Mutating a minibinder against an SRPBCC family protein from Chloroflexota

Target sequence: MAEVDLRLFIDAPPERVWEIISDLSGQERWMEDVACLDIVSEVKNGQGAVLDLTSQLFGLPLIHDVMEITKWDAPRELGVVHRGQFTGTAYFRLDSASGGTIFTWFEEFEPPLGPLGELGFALLVGPHLRRVWSKSMRNVKRLAEAGASETAAP

Starting binder, 66 residues: GVVEVDDDGPEAEYADMSEARKFIQEVGTVLYFAVVDPNASPEQRRQMADFIERRTPEYEEAVRRQ

Computed backbone of the complex, before any changes:
């Protein structure tokens, strides 16, 4: 199993951070390298939503992911199952702390090809993903702390 | 473990890598995806090949400057 466990303090309340990360159709505003995103389920925003994503790898749209939202515990936790090129589970968790939010992004994958796939992930894919996802989390921080509403006004 | 991500240290570290290390990282990662995705479309395979073809001269140029 391969694991990514990232953490960031955001100087905004959890409800504000939740508005950003739970806007599934707007995810490309903060997710680095998203090329194409479609919500393919009848549920568009909540548990049971299924997202079909293509993400860029060094500018190439080569990463295919299918994300199923398995937990929608507003404003605390968004649970995800990945069913694309890699399979695994993930969560985004928001913990209230010191007048702000501790934002956690946890991923656990089973890389293909057994030990060889795990080695390739550790040396190649993992470092790349940590860079991309770390920047994505800082984008969420920037949006949340800017005070801008990510909810469209009617 | 847990990694705190409040700065761009990892990105700066990557930018400081030699061209040879960047080549291995980037081409190696693309090849990893080529191996693990048996259902890659002909277009995706072409894109992988084009990327490697583009990166190879950049690496050769970097080696030539030694």
């Amino acid at each position: 199993m391969a694991e990514v466990d990232l953490r960031l303090f955001i100087d905004a309340p959890p409800e504000r951070v939740w508005e950003i990360i739970s806007d599934l159709s707007g995810q490309e505003r903060w997710m680095e390298d998203v090329a194409c995103l479609d919500i393919v389920s009848e549920v568009k925003n909540g548990q049971g939503a299924v997202l079909d994503l293509t993400s860029q790898l060094f500018g190439l749209p080569l990463i295919h992911d299918v994300m199923e939202i398995t937990k929608w515990d507003a404003p605390r936790e968004l649970g995800v199952v990945h069913r694309g090129q890699f399979t695994g589970t993930a969560y985004f968790r928001l913990d209230s702390a010191s007048g702000g939010t501790i934002f956690t992004w946890f991923e656990e994958f089973e890389p293909p090809l057994g030990p060889l796939g795990e080695l390739g992930f550790a040396l190649l894919v993992g470092p790349h993903l940590r860079r991309v996802w770390s920047k994505s989390m800082r984008n969420v921080k920037r949006l949340a702390e800017a005070g801008a509403s990510e909810t469209a006004a009617p | 473990g847990v990694v705190e991500v409040d700065d761009d240290g990892p990105e700066a570290e990557y930018a400081d890598m030699s061209e040879a290390r960047k080549f291995i990282q980037e081409v190696g990662t693309v090849l990893y995806f080529a191996v693990v995705d048996p259902n890659a479309s002909p277009e995706q395979r072409r894109q992988m090949a084009d990327f490697i073809e583009r990166r190879t001269p950049e690496y050769e140029e970097a080696v030539r400057r030694q």

The site has three parts. The binder's N-terminal loop runs along target strand residues D5 to F9. Binder helix 1 lies by the target's helical R131 and R138. Helices 2 and 3 cover a largely nonpolar surface formed by the target's L57 to I63, F86, P112, L113 and the helical stretch from G117 to V125. All structures and outcomes here come from computation, and none has been confirmed by experiment. Mutations are always in the binder, and the starting design is the first lead.

Variant 1. V2->L, V5->Q and D8->F in the N-terminal loop, with Y32->D in helix 2, give a large predicted loss. The model cannot place this binder reliably. In the lead, V5 rests on the target's L6, L8, S134 and M137, while Y32 covers target F86, G117, G120 and V125. Polar replacements plausibly suit neither patch, but no single mutation can be blamed.

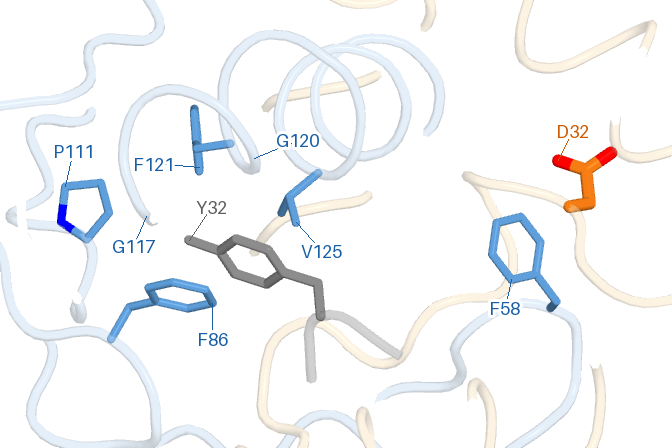
Y32->D laid onto the earlier pose, with the old side chain gray, the new one orange, and target residues including F86, G117, G120 and V125 blue. The close-ups each come from a single predicted structure, whose polar contacts are dashed; a bond that most other predictions lack is treated as absent in the text.

Variant 2. E11->D, in helix 1, leaves predicted binding about the same. The shorter acid still forms the salt bridge to target R138, although binder D7 loses its backbone hydrogen bond to that arginine. Either acid appears to serve, and the lead keeps E11.

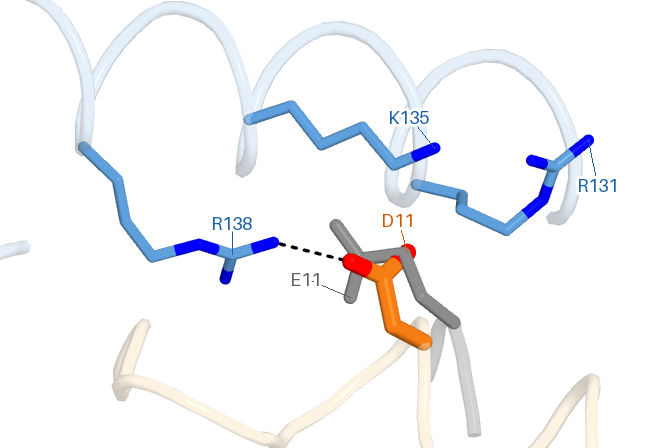
E11->D beside target R131, K135 and R138.

Variant 3. E26->D, in helix 2, is computed to be favorable and becomes the current lead. Both acids touch target F58. Nearby, binder T29 leaves F58, meets target H128 and hydrogen-bonds to the backbone of target L124, while binder Q47 slips off target P61. The shorter side chain may let helix 2 settle closer to the target helix.

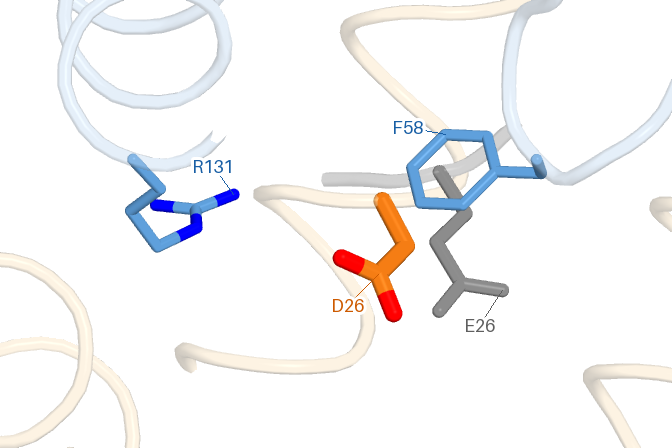
E26->D with target F58 and R131.

Variant 4. With D6->E in the N-terminal loop, Q25->D in helix 2, and Q44->L and F51->S in helix 3, the modelled interaction gets much weaker. No dependable binding mode emerges. Serine cannot replace the ring that F51 lays on target F58 and L60, and aspartate lacks the amide with which Q25 can donate a hydrogen bond to the target's L124 backbone. Either could contribute.

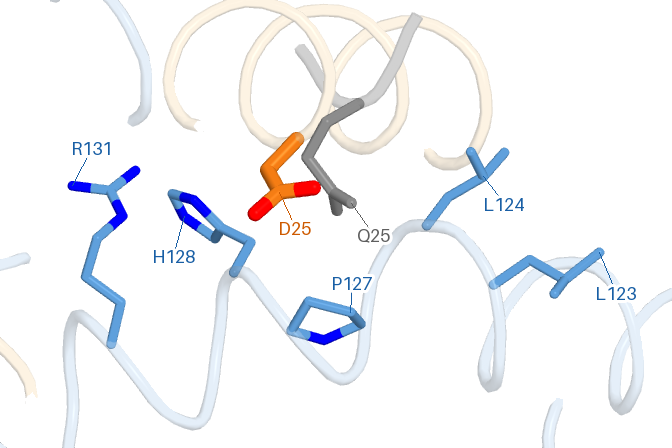
Q25->D near target L123, L124, P127 and H128.

Variant 5. V36->T, in helix 2, makes a poorer predicted binder. Threonine touches target P112 and L113 just as valine does, but the adjacent binder D37 loses its hydrogen bond to target Q85. That loss, or a hydroxyl set against a nonpolar patch, may be the cost in this background.

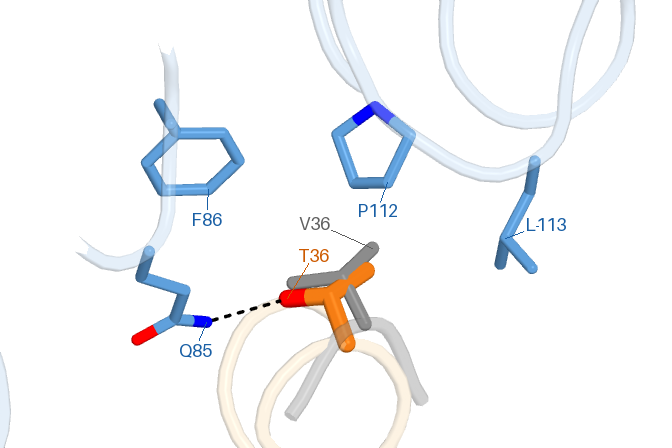
V36->T among target Q85, F86, P112 and L113.

Variant 6. P10->A in helix 1, R21->H and F33->L in helix 2, and F51->V in helix 3 are computed to be strongly unfavorable. A10 still touches target R131, but H21 drops the arginine's hydrogen bond to the target's L123 backbone. L33 keeps target I63 and F86 while losing L57 and V125, and V51 reaches target F58 but not L60. Smaller side chains probably underfill this nonpolar surface, though the effects cannot be separated.

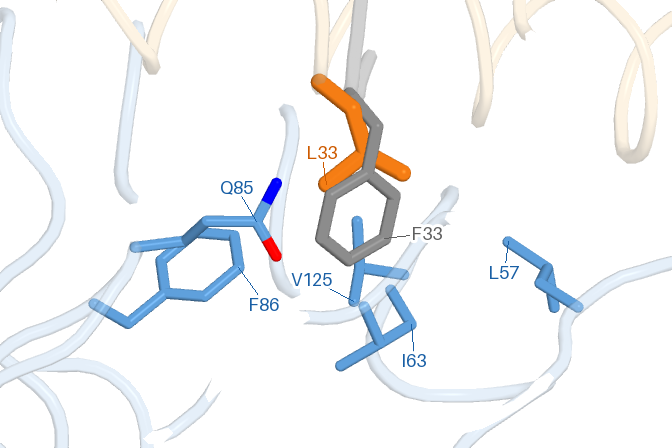
F33->L with target L57, I63, F86 and V125.

Variant 7. E4->I in the N-terminal loop, paired with V36->T, yields a predicted loss. I4 only grazes target R7, against which the glutamate rests. T36 holds target P112 but not L113, and the bond from binder D37 to target Q85 disappears again. The resemblance to variant 5 suggests that the threonine is responsible.

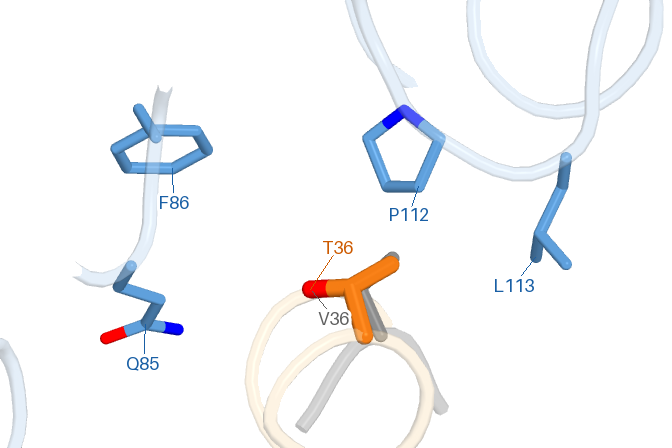
V36->T near target F86, P112 and L113.

Variant 8. Y14->F in helix 1 and Y32->P in helix 2 make a far poorer predicted binder. Its position on the target is uncertain. F14 removes only a hydroxyl from the ring lying on target R131. Proline is the likelier cause, since it tends to disrupt helices and removes both the ring over target G117 and G120 and the hydrogen bond to the G117 backbone.

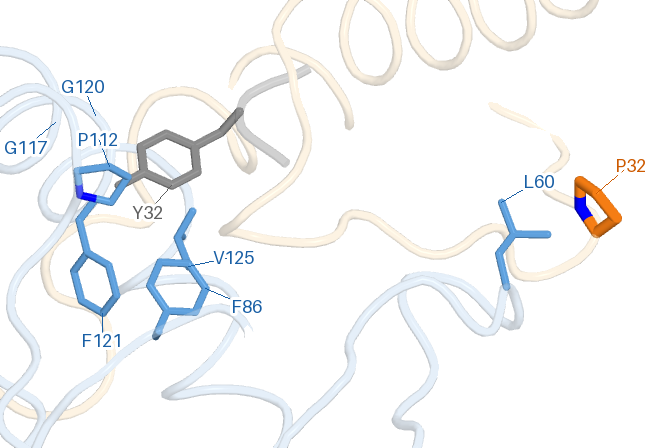
Y32->P laid onto the earlier pose, by target F86, G117, G120 and V125.

Variant 9. Q25->L in helix 2, with Q44->L, Q47->R and F51->Y in helix 3, brings a predicted gain, and all four enter the current lead. L25 trades a hydrogen bond to target L124 for nonpolar contact with L124, P127 and H128. Its backbone and binder D26 both hydrogen-bond to H128. L44 shifts from target L62 and H64 to P61, R47 bonds to the target's G59 backbone, and Y51 keeps a ring on target F58 and L60. The credit belongs to the set.

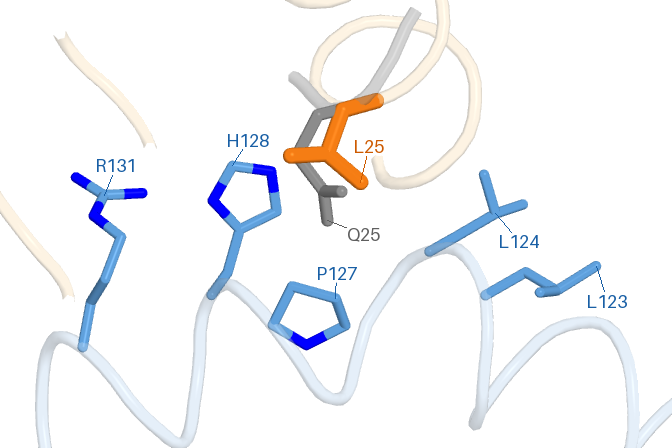
Q25->L against target L124, P127 and H128.

Variant 10. When E4->I is combined with P10->L, the modelled interaction gets stronger, and both mutations are carried forward. I4 again has little contact with target R7. L10 extends the proline's contact with target R131 to R130 as well. Arginine has a hydrocarbon stem that leucine can lie against, so L10 is the more plausible contributor, though it is not tested alone.

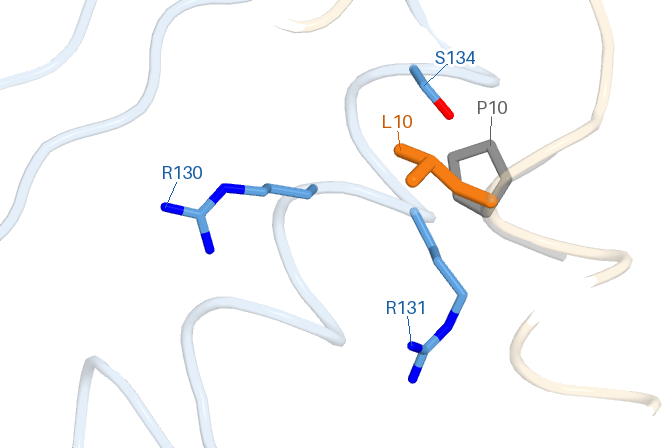
P10->L next to target R130, R131 and S134.

Variant 11. V36->T together with P57->A, in helix 3, is a better predicted binder and becomes the current lead. T36 covers target P112 and L113 as valine does, position 57 has no lasting contact with the target, and binder R47 comes off target L60. The contacts do not explain the gain. Alanine may steady helix 3, offsetting a threonine that is unfavorable in earlier backgrounds.

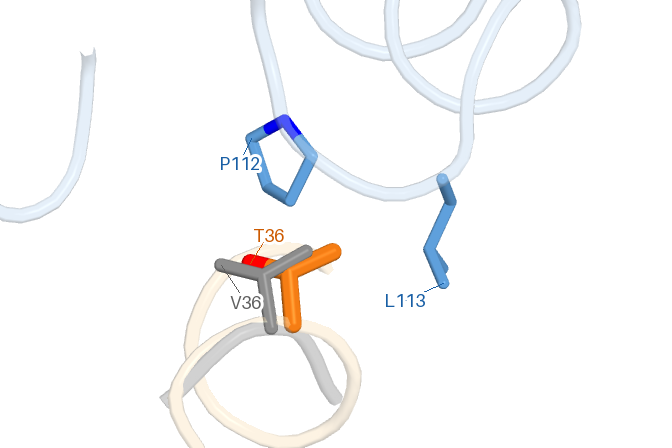
V36->T facing target P112 and L113.

Variant 12. D6->E and the reversion A57->P are computed to be unfavorable. E6 retains the aspartate's contact with target L8 and its hydrogen bond to the target's F9 backbone, and also leans on F9. Binder L10, however, loses target R131. The result fits a preference for alanine in helix 3, but E6 could also be responsible.

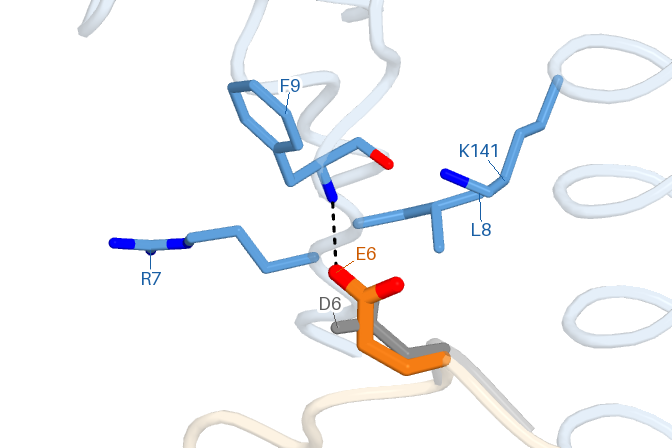
D6->E alongside target R7, L8 and F9.

Variant 13. E11->N, with D37->E in the loop after helix 2, weakens the modelled interaction. The neutral N11 gives up the salt bridge to target R138 for a hydrogen bond to target R131. Position 37 only brushes target Q85 with either acid. Since aspartate is tolerated at position 11, the missing charge is the likely cause.

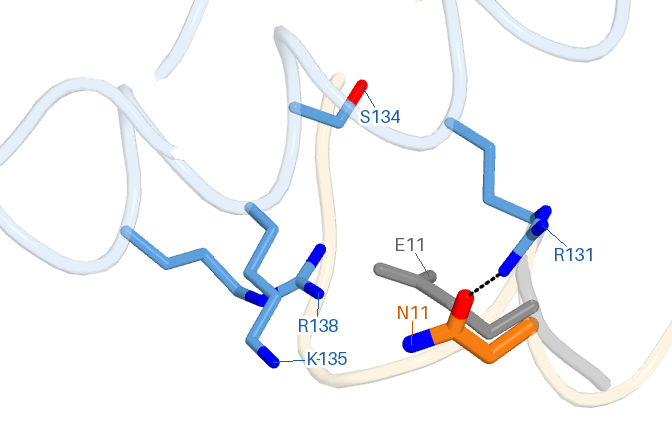
E11->N with target R131, K135 and R138.

Variant 14. L25->W produces a predicted loss. Tryptophan spreads over target L124, P127 and H128 and hydrogen-bonds to the target backbone at L123 and L124, but leucine's backbone bond to H128 is gone. Binder E11 also gains a salt bridge to target R131. The added contacts do not account for the loss; the bulky ring may disturb how helix 2 sits.

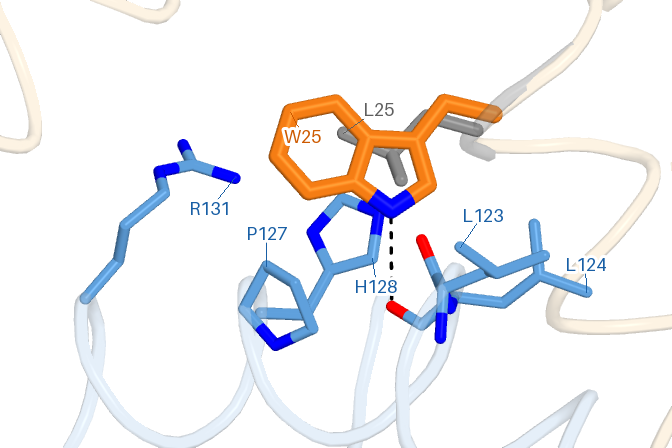
L25->W by target L123, L124, P127 and H128.

Variant 15. R47->E and Y51->W leave the modelled interaction essentially unchanged, so the lead stands. E47 forfeits the hydrogen bond to the target's G59 backbone and hardly reaches target L60 and P61. W51 covers target F58 and L60 as tyrosine does. Unless the effects cancel, the arginine's bond is dispensable and position 51 accepts different aromatic rings.

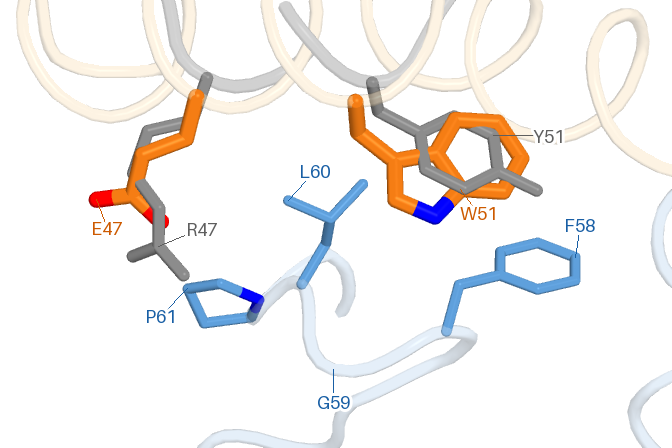
Y51->W and R47->E beside target F58, G59, L60 and P61.

Variant 16. G28->K and Y32->F, both in helix 2, give a poorer predicted binder. K28 rests on target L124, which glycine scarcely reaches. F32 stays on target G120 and V125 but, lacking the hydroxyl, loses the hydrogen bond and contact with G117. Binder L25 and D26 lose their bonds to target H128, while binder T29 gains one. The missing hydroxyl or crowding by lysine could explain the result.

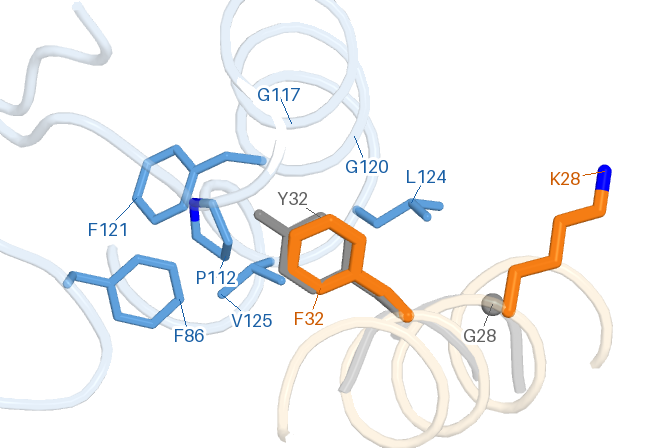
Y32->F and G28->K with target G117, G120, L124 and V125.

Variant 17. V2->I and V5->A are computed to be roughly neutral and are not kept. I2 lies on target R7 like valine. A5 loses side-chain contact with target L6, L8 and M137 but still touches S134 and keeps its backbone hydrogen bonds to target R7 and R138. This segment seems to depend more on its backbone than on side-chain bulk.

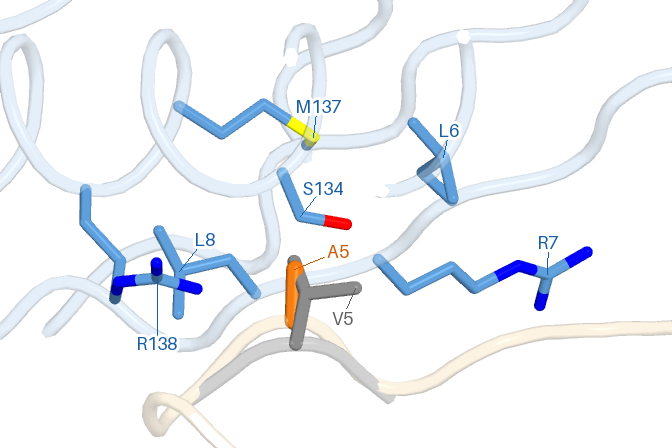
V5->A near target L6, R7, L8, S134 and M137.

Variant 18. Y14->W and F33->Y cause a large predicted loss. The model finds no convincing placement. In the lead, F33 sits among target L62, I63, F86 and V125, where an added hydroxyl could be buried without a partner. Tryptophan might also fit poorly against target R131, and the two are not tested separately.

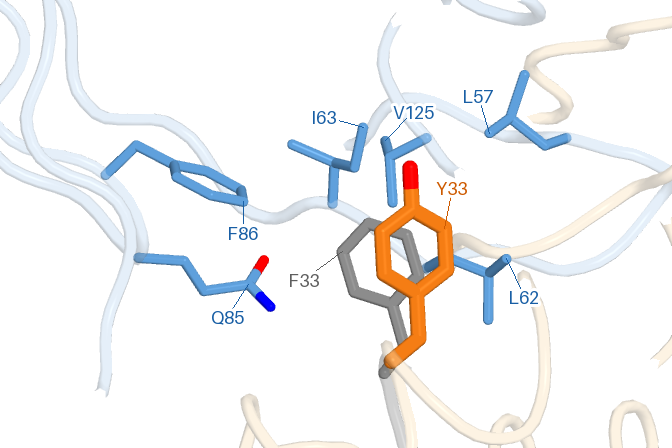
F33->Y laid onto the earlier pose, among target L62, I63, F86 and V125.

Variant 19. V3->Q makes no appreciable difference to predicted binding. Glutamine preserves the backbone pairing with target D5 and R7 and the contact with target L6. It adds a hydrogen bond to target R130, which may be worth little if exposed to water. The lead keeps V3.

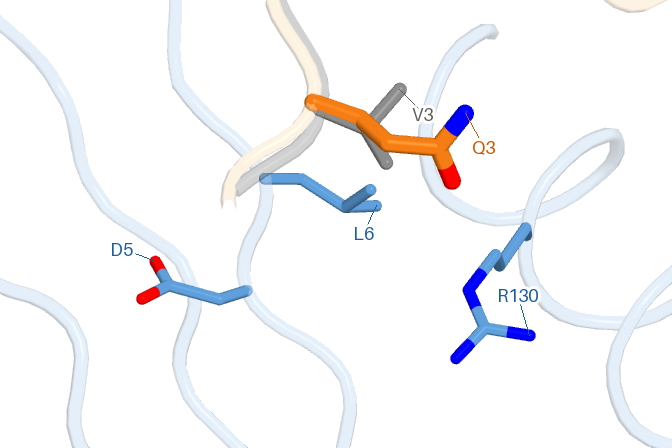
V3->Q with target D5, L6 and R130.

The best design is variant 11, which carries E4->I, P10->L, Q25->L, E26->D, V36->T, Q44->L, Q47->R, F51->Y and P57->A. It is a far better predicted binder than the start, and its interface is modelled with confidence.

Final sequence: GVVIVDDDGLEAEYADMSEARKFILDVGTVLYFAVTDPNASPELRRRMADYIERRTAEYEEAVRRQ

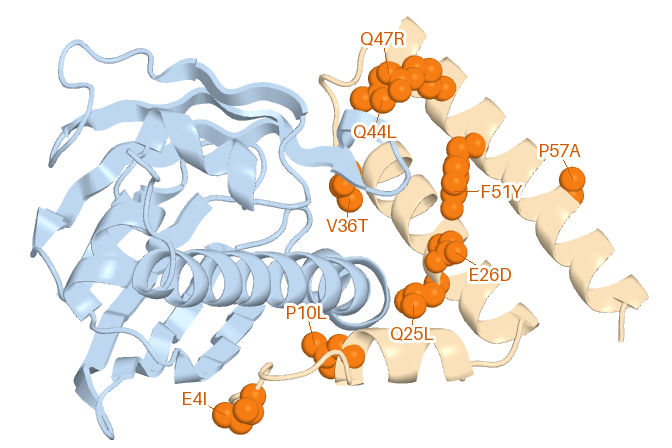
The final complex, with the target pale blue, the binder pale orange, and side chains that differ from the start as orange spheres.

Against this target, the predictions favor a nonpolar center with aromatic side chains. Binder F33 fills the space among target L62, I63, F86 and V125, and binder Y32 covers target G117 and G120 while bonding to the G117 backbone. Binder position 51 suits an aromatic ring on target F58 and L60. Every variant that alters 32 or 33, or shrinks 51, is a predicted loss, although each carries other mutations too.

Around that center, the predictions favor aspartate over glutamate at binder position 26 and leucine over tryptophan at 25, both near target H128. They also support an acid at binder position 11 for target R138 and, less certainly, leucine at 10 along target R130 and R131. The binder's N-terminus pairs with the target strand through the backbone at positions 3 and 5, and tolerates some side-chain change.

The mutations to avoid, as far as the predictions show, are those that remove the central rings, add a hydroxyl at 33, remove the charge at 11 or put proline within helix 2. T36 appears in a predicted gain only alongside A57, so it is not supported on its own.